# Side chains at the interface of a minibinder and HypA

A lone tryptophan marks the binding site on HypA, a hydrogenase maturation factor from Enterobacteriaceae. The site also includes a helix and an exposed strand, with nonpolar side chains lining the groove between them. All structures and binding effects described here were computed rather than observed.

Target sequence: MHELSLAFSVVELLEEQSKSQTFKRVTDVWIDIGALACIEPQALESGLRSASQGTLAQGARFHLRTQPASAWCFECQQPFSTPHHRGDCPRCGSHQIQVAKGDEMRLKEIAVE

Starting minibinder, 80 residues: RRILKPLLEISRVKGKMIIRRARIKYTGNTIKAKIIVTIIDENGEIKKFEKDVELPNGDFEELEKIADEFEREVIKKYIQ

The two are predicted to dock like this:
Amino acid sequence: MHELSLAFSVVELLEEQSKSQTFKRVTDVWIDIGALACIEPQALESGLRSASQGTLAQGARFHLRTQPASAWCFECQQPFSTPHHRGDCPRCGSHQIQVAKGDEMRLKEIAVE
Amino acid sequence: RRILKPLLEISRVKGKMIIRRARIKYTGNTIKAKIIVTIIDENGEIKKFEKDVELPNGDFEELEKIADEFEREVIKKYIQ
């Protein structure tokens, strides 16, 4: 994923939100980055600062946090932590798993004026 | 200053970018929302899917679950 391009998309979406929620300035953005999203946090932060220049998000603080990935084992009926998109359940060895979280980026909260 | 929860998520599946967002309005205890899922393919072609939700005893966590489910349905149906 190209972090600068993603940063521009985030700023555009913040501008869309400003029209829907009637605010003029963003002061803080809290972002959860999934461990499996292939996003380098420092590159994203740098891109966000660059993309926000001259916009309602200029000067905003970007709070980035990496979220652990998890998967579900259908044989064990239990979740487990995983660093991979695929693999076997560490408890029973089953291939019947599904990655449940960790491949997305979420804006959890924003502070606005 | 206000704190907002924008229900904004960006992910990538099979080379396509998925943007999930919502327009949310609170009226008393009721949450009315339009959940919007946009798929952008490798050529920049855009497909947009919407779902209207009304939660009379509004619970943001329930709205978030509905949005996640709708997003999964869209991905399953339109990304192969």

The binder's first strand paired with the exposed target strand, placing binder Leu4, Pro6, Leu8 and Ile10 along the groove and Ile3 against target Trp30. Each round modified the current lead, the best design so far, and swaps were carried forward only when they improved on it.

## The paired strands

Round 1 introduced L4M+P6N+S11E. Binder Leu4 had touched target Phe23 and Ile110, Pro6 target Gln17 and Leu107, and Ser11 target Glu104. Incorporating the swaps was predicted to reduce affinity. Binder Asn6 gained hydrogen bonds, but Met4 lost its packing against target Ile110 and Glu11 approached target Asp103 and Glu104, so poorer packing and repulsion may have prevailed.

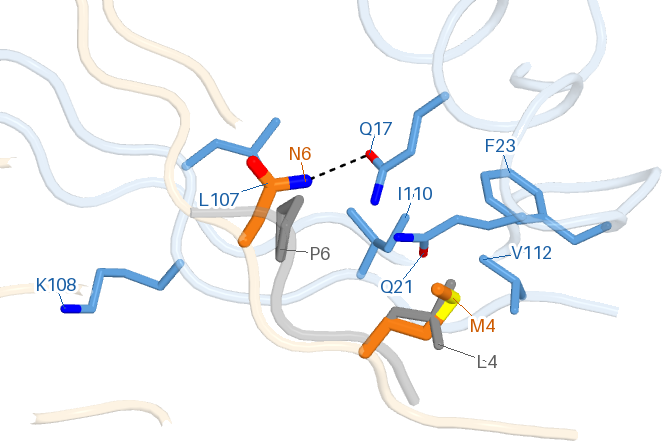
L4M+P6N near target Gln17, Phe23 and Ile110, with old side chains gray, new ones orange and target residues blue. Here and below, any dashes link polar atoms that lie close in one sampled model; only those that persist from model to model count as bonds in the text.

Round 2 tried L8P+R23Q+D68E. Binder Leu8 had bonded to the backbone of target Leu107, Arg23 had grazed the target helix, and Asp68 had paired with target Arg106. Once this variant was adopted, modelled binding was far looser. No reliable complex emerged, plausibly because proline lacks the amide hydrogen used in strand pairing.

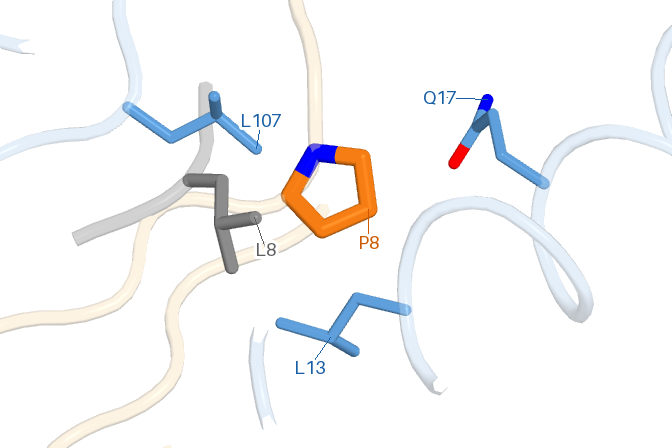
L8P with target Leu13, Gln17 and Leu107.

Round 3 made P6L+E9R, where binder Pro6 had rested on target Gln17, Leu107 and Glu109, and Glu9 had lain between target Glu104 and Arg106. Predicted affinity was higher, and the variant became the current lead. Binder Leu6 reached target Ile110 and bonded to the Lys108 backbone, while binder Arg9 formed a salt bridge with target Glu104 despite the nearby Arg106. Better strand pairing and groove filling probably helped, although neither swap was tested alone.

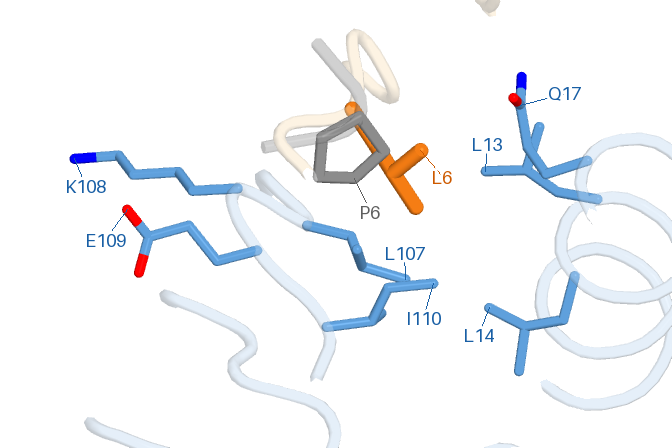
P6L among target Gln17, Leu107, Lys108 and Ile110.

Round 4 combined L8M+A22L. Binder Leu8 had contacted target Leu13 and Leu107, and the Ala22 backbone had bonded to target Gln17. Incorporating the pair was expected to reduce affinity sharply. Binder Met8 exchanged packing on target Leu107 for Ser9, and binder Leu22 lost the hydrogen bond. Either loss could have been responsible.

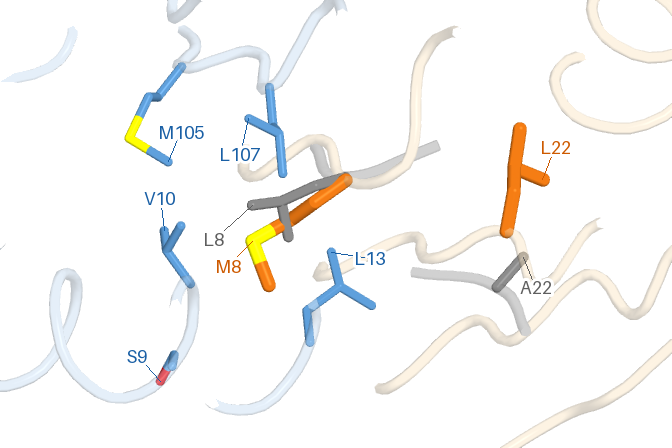
L8M+A22L with target Ser9, Leu13 and Leu107.

## The groove and its charged margins

Round 5 introduced R1H+L4I. Binder Arg1 had formed a salt bridge with target Asp28, and Leu4 had nestled among target Gln21, Phe23, Ile110 and Val112. With this variant in place, the binder was predicted to bind about as before. Its Ile4 kept the same neighbours, while His1 moved to target Glu113, suggesting that the salt bridge was dispensable.

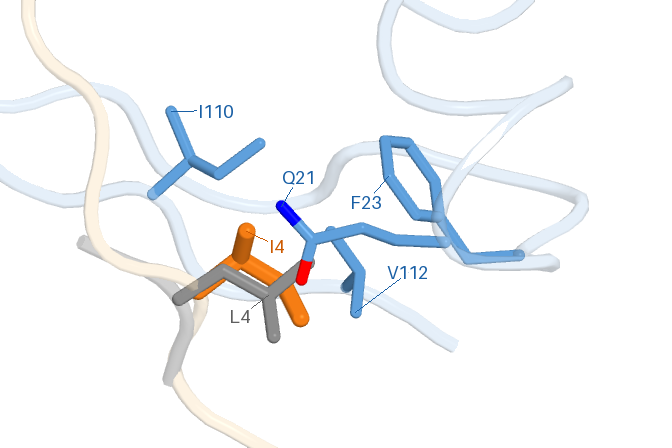
L4I among target Gln21, Phe23, Ile110 and Val112.

In round 6, R1H+R9H replaced the arginines paired with target Asp28 and Glu104. Computed affinity was similar to the current lead's. Binder His1 hydrogen-bonded to target Glu113, and His9 to target Glu104 and Arg106, perhaps compensating for the lost salt bridges.

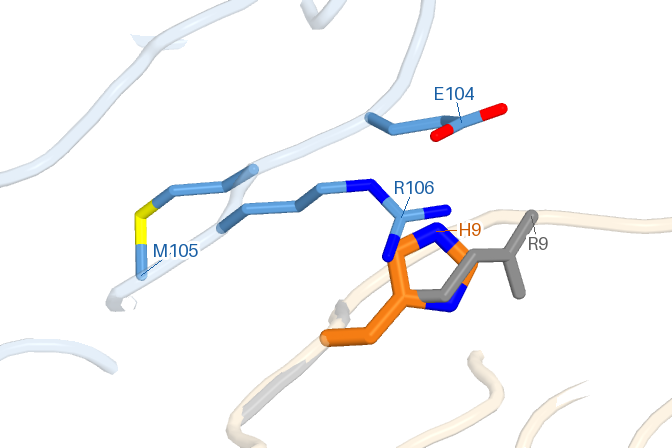
R9H beside target Glu104, Met105 and Arg106.

Round 7 tested R1L+L6Y. Binder Arg1 had met target Asp28, and Leu6 had lain against target Gln17, Leu107 and Ile110. Incorporating both swaps reduced predicted affinity greatly. Binder Leu1 gave up the salt bridge, and Tyr6 left target Ile110 and bonded to the Leu13 backbone. Since losing Arg1 had been tolerated before, a poorly fitting ring seemed the likelier cause.

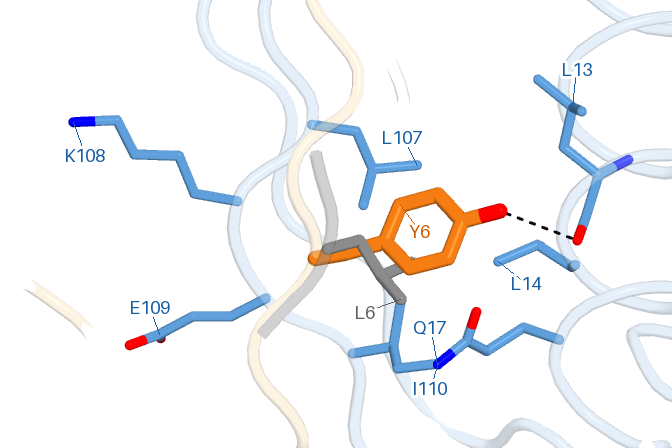
L6Y near target Leu13, Gln17 and Ile110.

Round 8 made L4A+I10L+M17Y. Binder Leu4 had reached target Gln21 and Phe23, Ile10 had touched target Leu6 and Met105, and binder Met17 had lacked a stable partner. Once the variant was adopted, modelled binding stayed much the same. Binder Ala4 lost packing on target Gln21 and Phe23, which new contacts from Leu10 and Tyr17 to target Met1 may have offset.

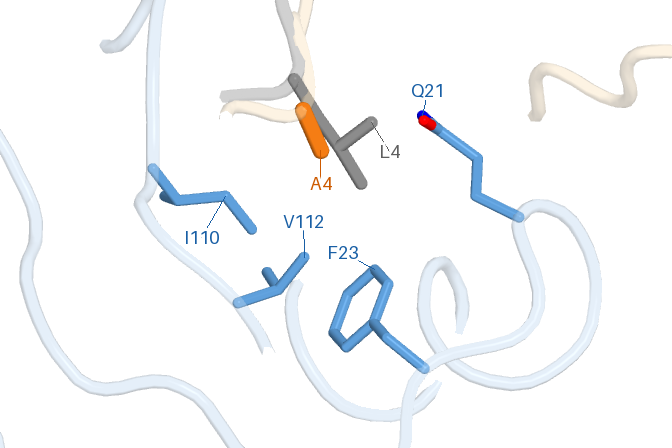
L4A with target Gln21, Phe23, Ile110 and Val112.

Round 9, L4I+R20H, changed the leucine beside target Phe23 and an arginine close to the like charge of target Arg106. Expected affinity was comparable to the current lead's. Binder Ile4 kept most of its packing and His20 made no lasting contact, so any relief of repulsion apparently mattered little.

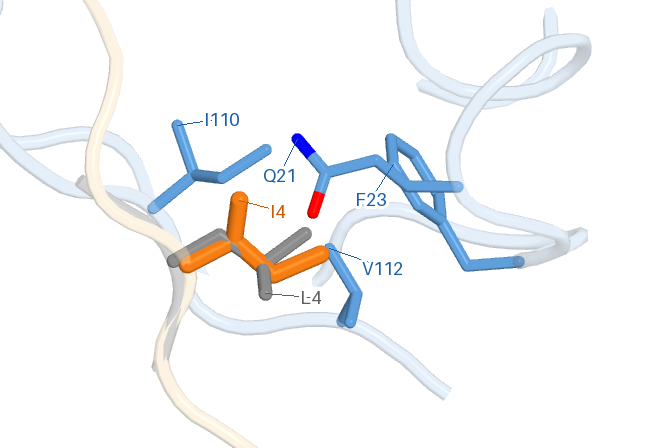
L4I beside target Phe23, Ile110 and Val112.

Round 10 joined L4I+I10Q, at residues that had touched target Phe23 at one end of the groove and target Leu6 and Met105 at the other. Incorporating them was predicted to boost affinity, and both entered the current lead. Each kept its predecessor's partners, so the contacts did not explain the gain. The earlier neutral variants containing L4I pointed tentatively to binder Gln10.

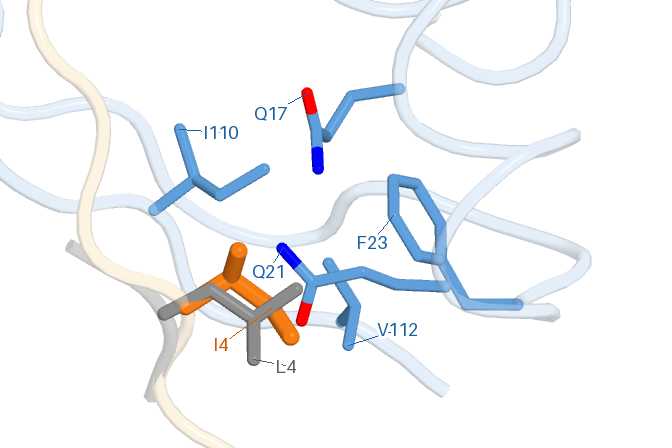
L4I near target Gln17, Gln21, Phe23 and Ile110.

Round 11 tried R2W+I3W. Binder Arg2 had hydrogen-bonded to the backbone of target Gln21 and Thr22, and Ile3 had leaned on target Trp30. With the variant adopted, the binder was modelled to bind more loosely. Its Trp3 retained the old partners, but Trp2 lost those hydrogen bonds, which may have secured the end of the target helix.

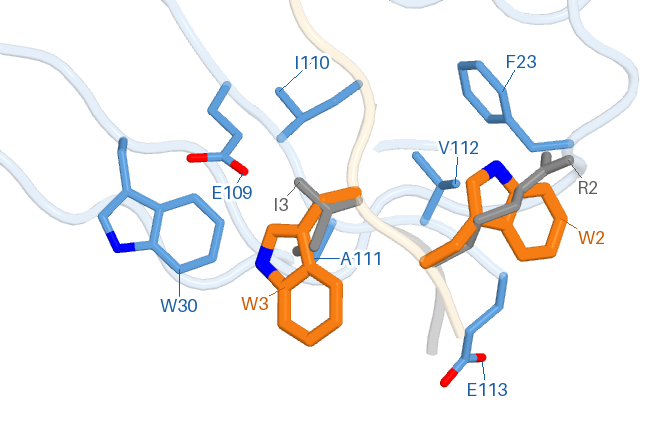
R2W+I3W with target Phe23, Trp30 and Val112.

## Along the target helix

Round 12 introduced L8V+R12I. Binder Leu8 had contacted target Val10, Leu13 and Leu107, and Arg12 target Cys38. Predicted affinity was lower than the current lead's. Binder Val8 fell short of target Val10 and Ile12 found no consistent partner, so lost packing at either position was a plausible cause.

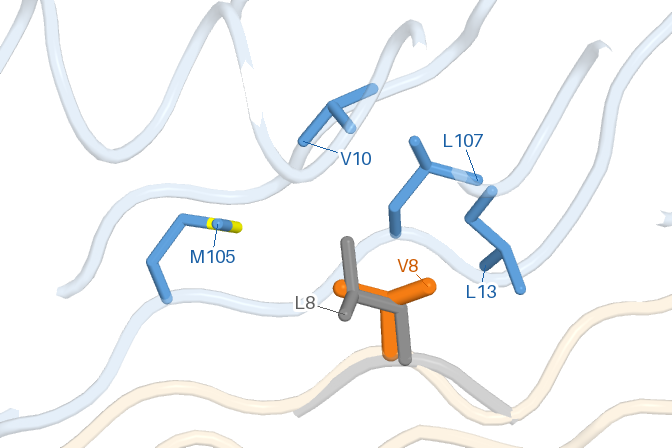
L8V among target Val10, Leu13 and Leu107.

Round 13 combined R2E+L6Y. Binder Arg2 had bonded to the end of the target helix, and Leu6 had sat between target Leu13 and Ile110. Incorporating the pair reduced computed affinity steeply, and the binder could not be placed with confidence. Glutamate cannot donate arginine's hydrogen bonds, and tyrosine may again have been too bulky.

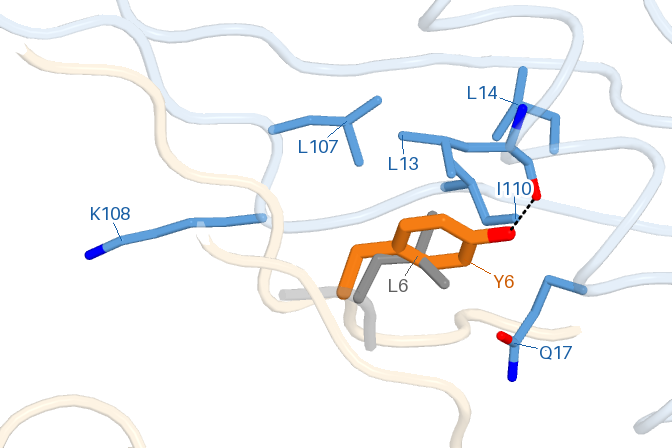
L6Y with target Leu13, Leu14, Gln17 and Ile110.

Round 14 made R1N+L6F+Y26R. Binder Arg1 had only brushed the target, Leu6 had occupied the groove, and Tyr26 had rested on target Gln21. Once this variant was adopted, predicted binding was much weaker. Binder Phe6 added target Leu14 to its contacts, Asn1 remained peripheral, and Arg26 disengaged. Added contact need not mean good fit, and the ring may have crowded the groove.

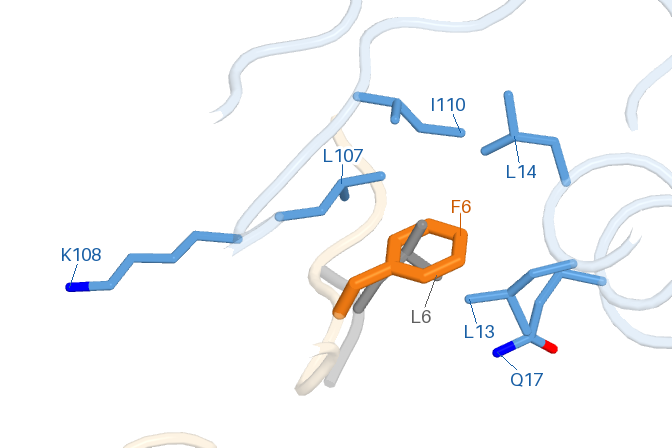
L6F among target Leu13, Leu14, Leu107 and Ile110.

Round 15 tested L8F+Q10N+R23L. Binder Leu8 had touched target Val10, Leu13 and Leu107, Gln10 had met target Leu6 and Met105, and Arg23 had skimmed target Gln17. Modelled affinity was higher, making this the current lead. Binder Phe8 additionally reached target Leu6, Ser9 and Met105, binder Asn10 kept the same partners, and Leu23 settled on target Glu16. The ring probably filled a roomier part of the groove, though its contribution was not isolated.

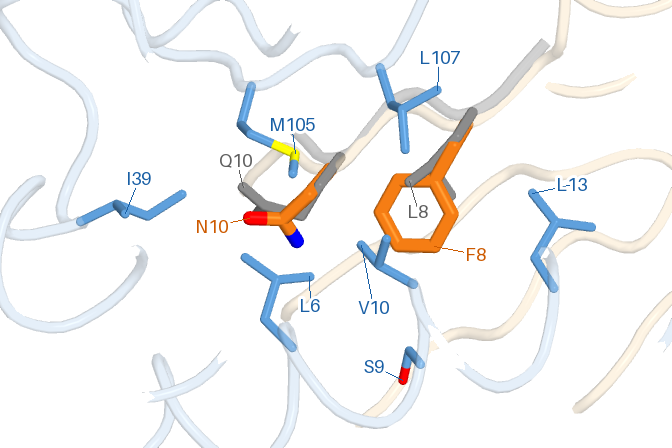
L8F+Q10N with target Leu6, Ser9, Val10 and Met105.

Round 16, I4L+N10I, restored starting residues at positions touching target Phe23 and Met105, respectively. Incorporating these reversions was expected to reduce affinity. Both positions kept their partners, but binder Phe8 lost target Leu6 and binder Lys25 lost target Ser20, hinting at an indirect shift in packing.

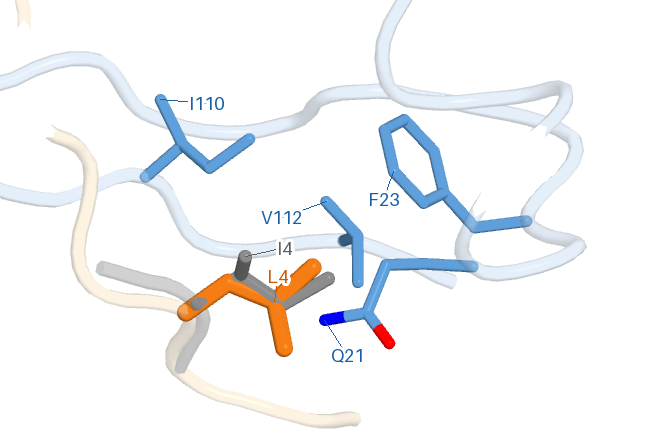
I4L among target Gln21, Phe23, Ile110 and Val112.

Round 17 tried R1L+F8V. Binder Arg1 had paired with target Asp28, and Phe8 had spanned the groove. With this variant adopted, the binder was predicted to bind far more loosely. Its Leu1 lost the salt bridge, and Val8 touched only target Leu13 and Leu107. The space vacated by the ring was probably the greater cost.

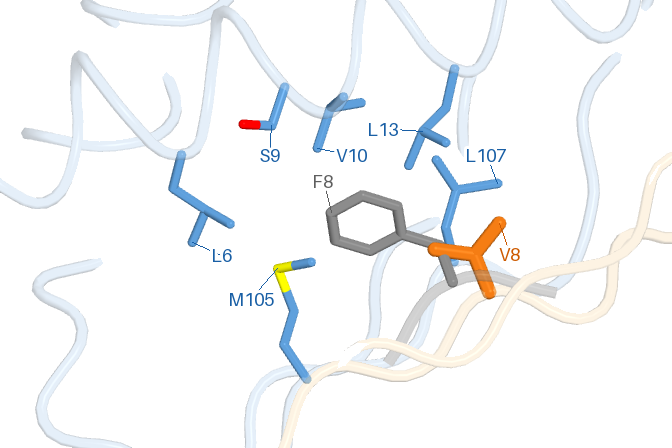
F8V with target Leu6, Val10, Leu13, Met105 and Leu107.

## The interface as a whole

The best design came from round 15, carried L4I+P6L+L8F+E9R+I10N+R23L, and was predicted to bind far better than the start.

Final sequence: RRIIKLLFRNSRVKGKMIIRRALIKYTGNTIKAKIIVTIIDENGEIKKFEKDVELPNGDFEELEKIADEFEREVIKKYIQ

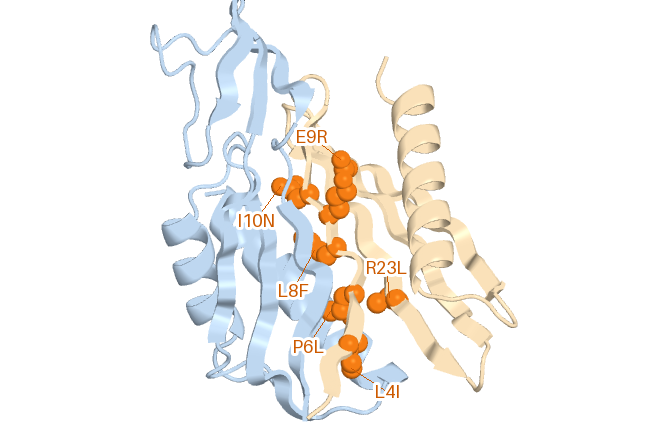
The final complex, with the target pale blue, the binder pale orange and side chains that differ from the start as orange spheres.

The predictions favored a binder strand paired with the target backbone from Met105 to Val112, with binder positions 4, 6, 8 and 10 lining the groove. Position 4 suited isoleucine but was fairly tolerant. Position 6 favored leucine, whereas position 8 favored the broader phenylalanine. Position 10 did best with glutamine or asparagine, at least alongside Ile4. At the margins, the favored design kept binder Arg2 at the end of the target helix, Ile3 on target Trp30 and a hydrogen-bond donor at position 9 beside target Glu104.

Because swaps always came in groups, these preferences remained inferences. They argued against proline in the paired stretch, aromatic rings at binder position 6, valine or possibly methionine at position 8, and added negative charge near target Asp103 and Glu104.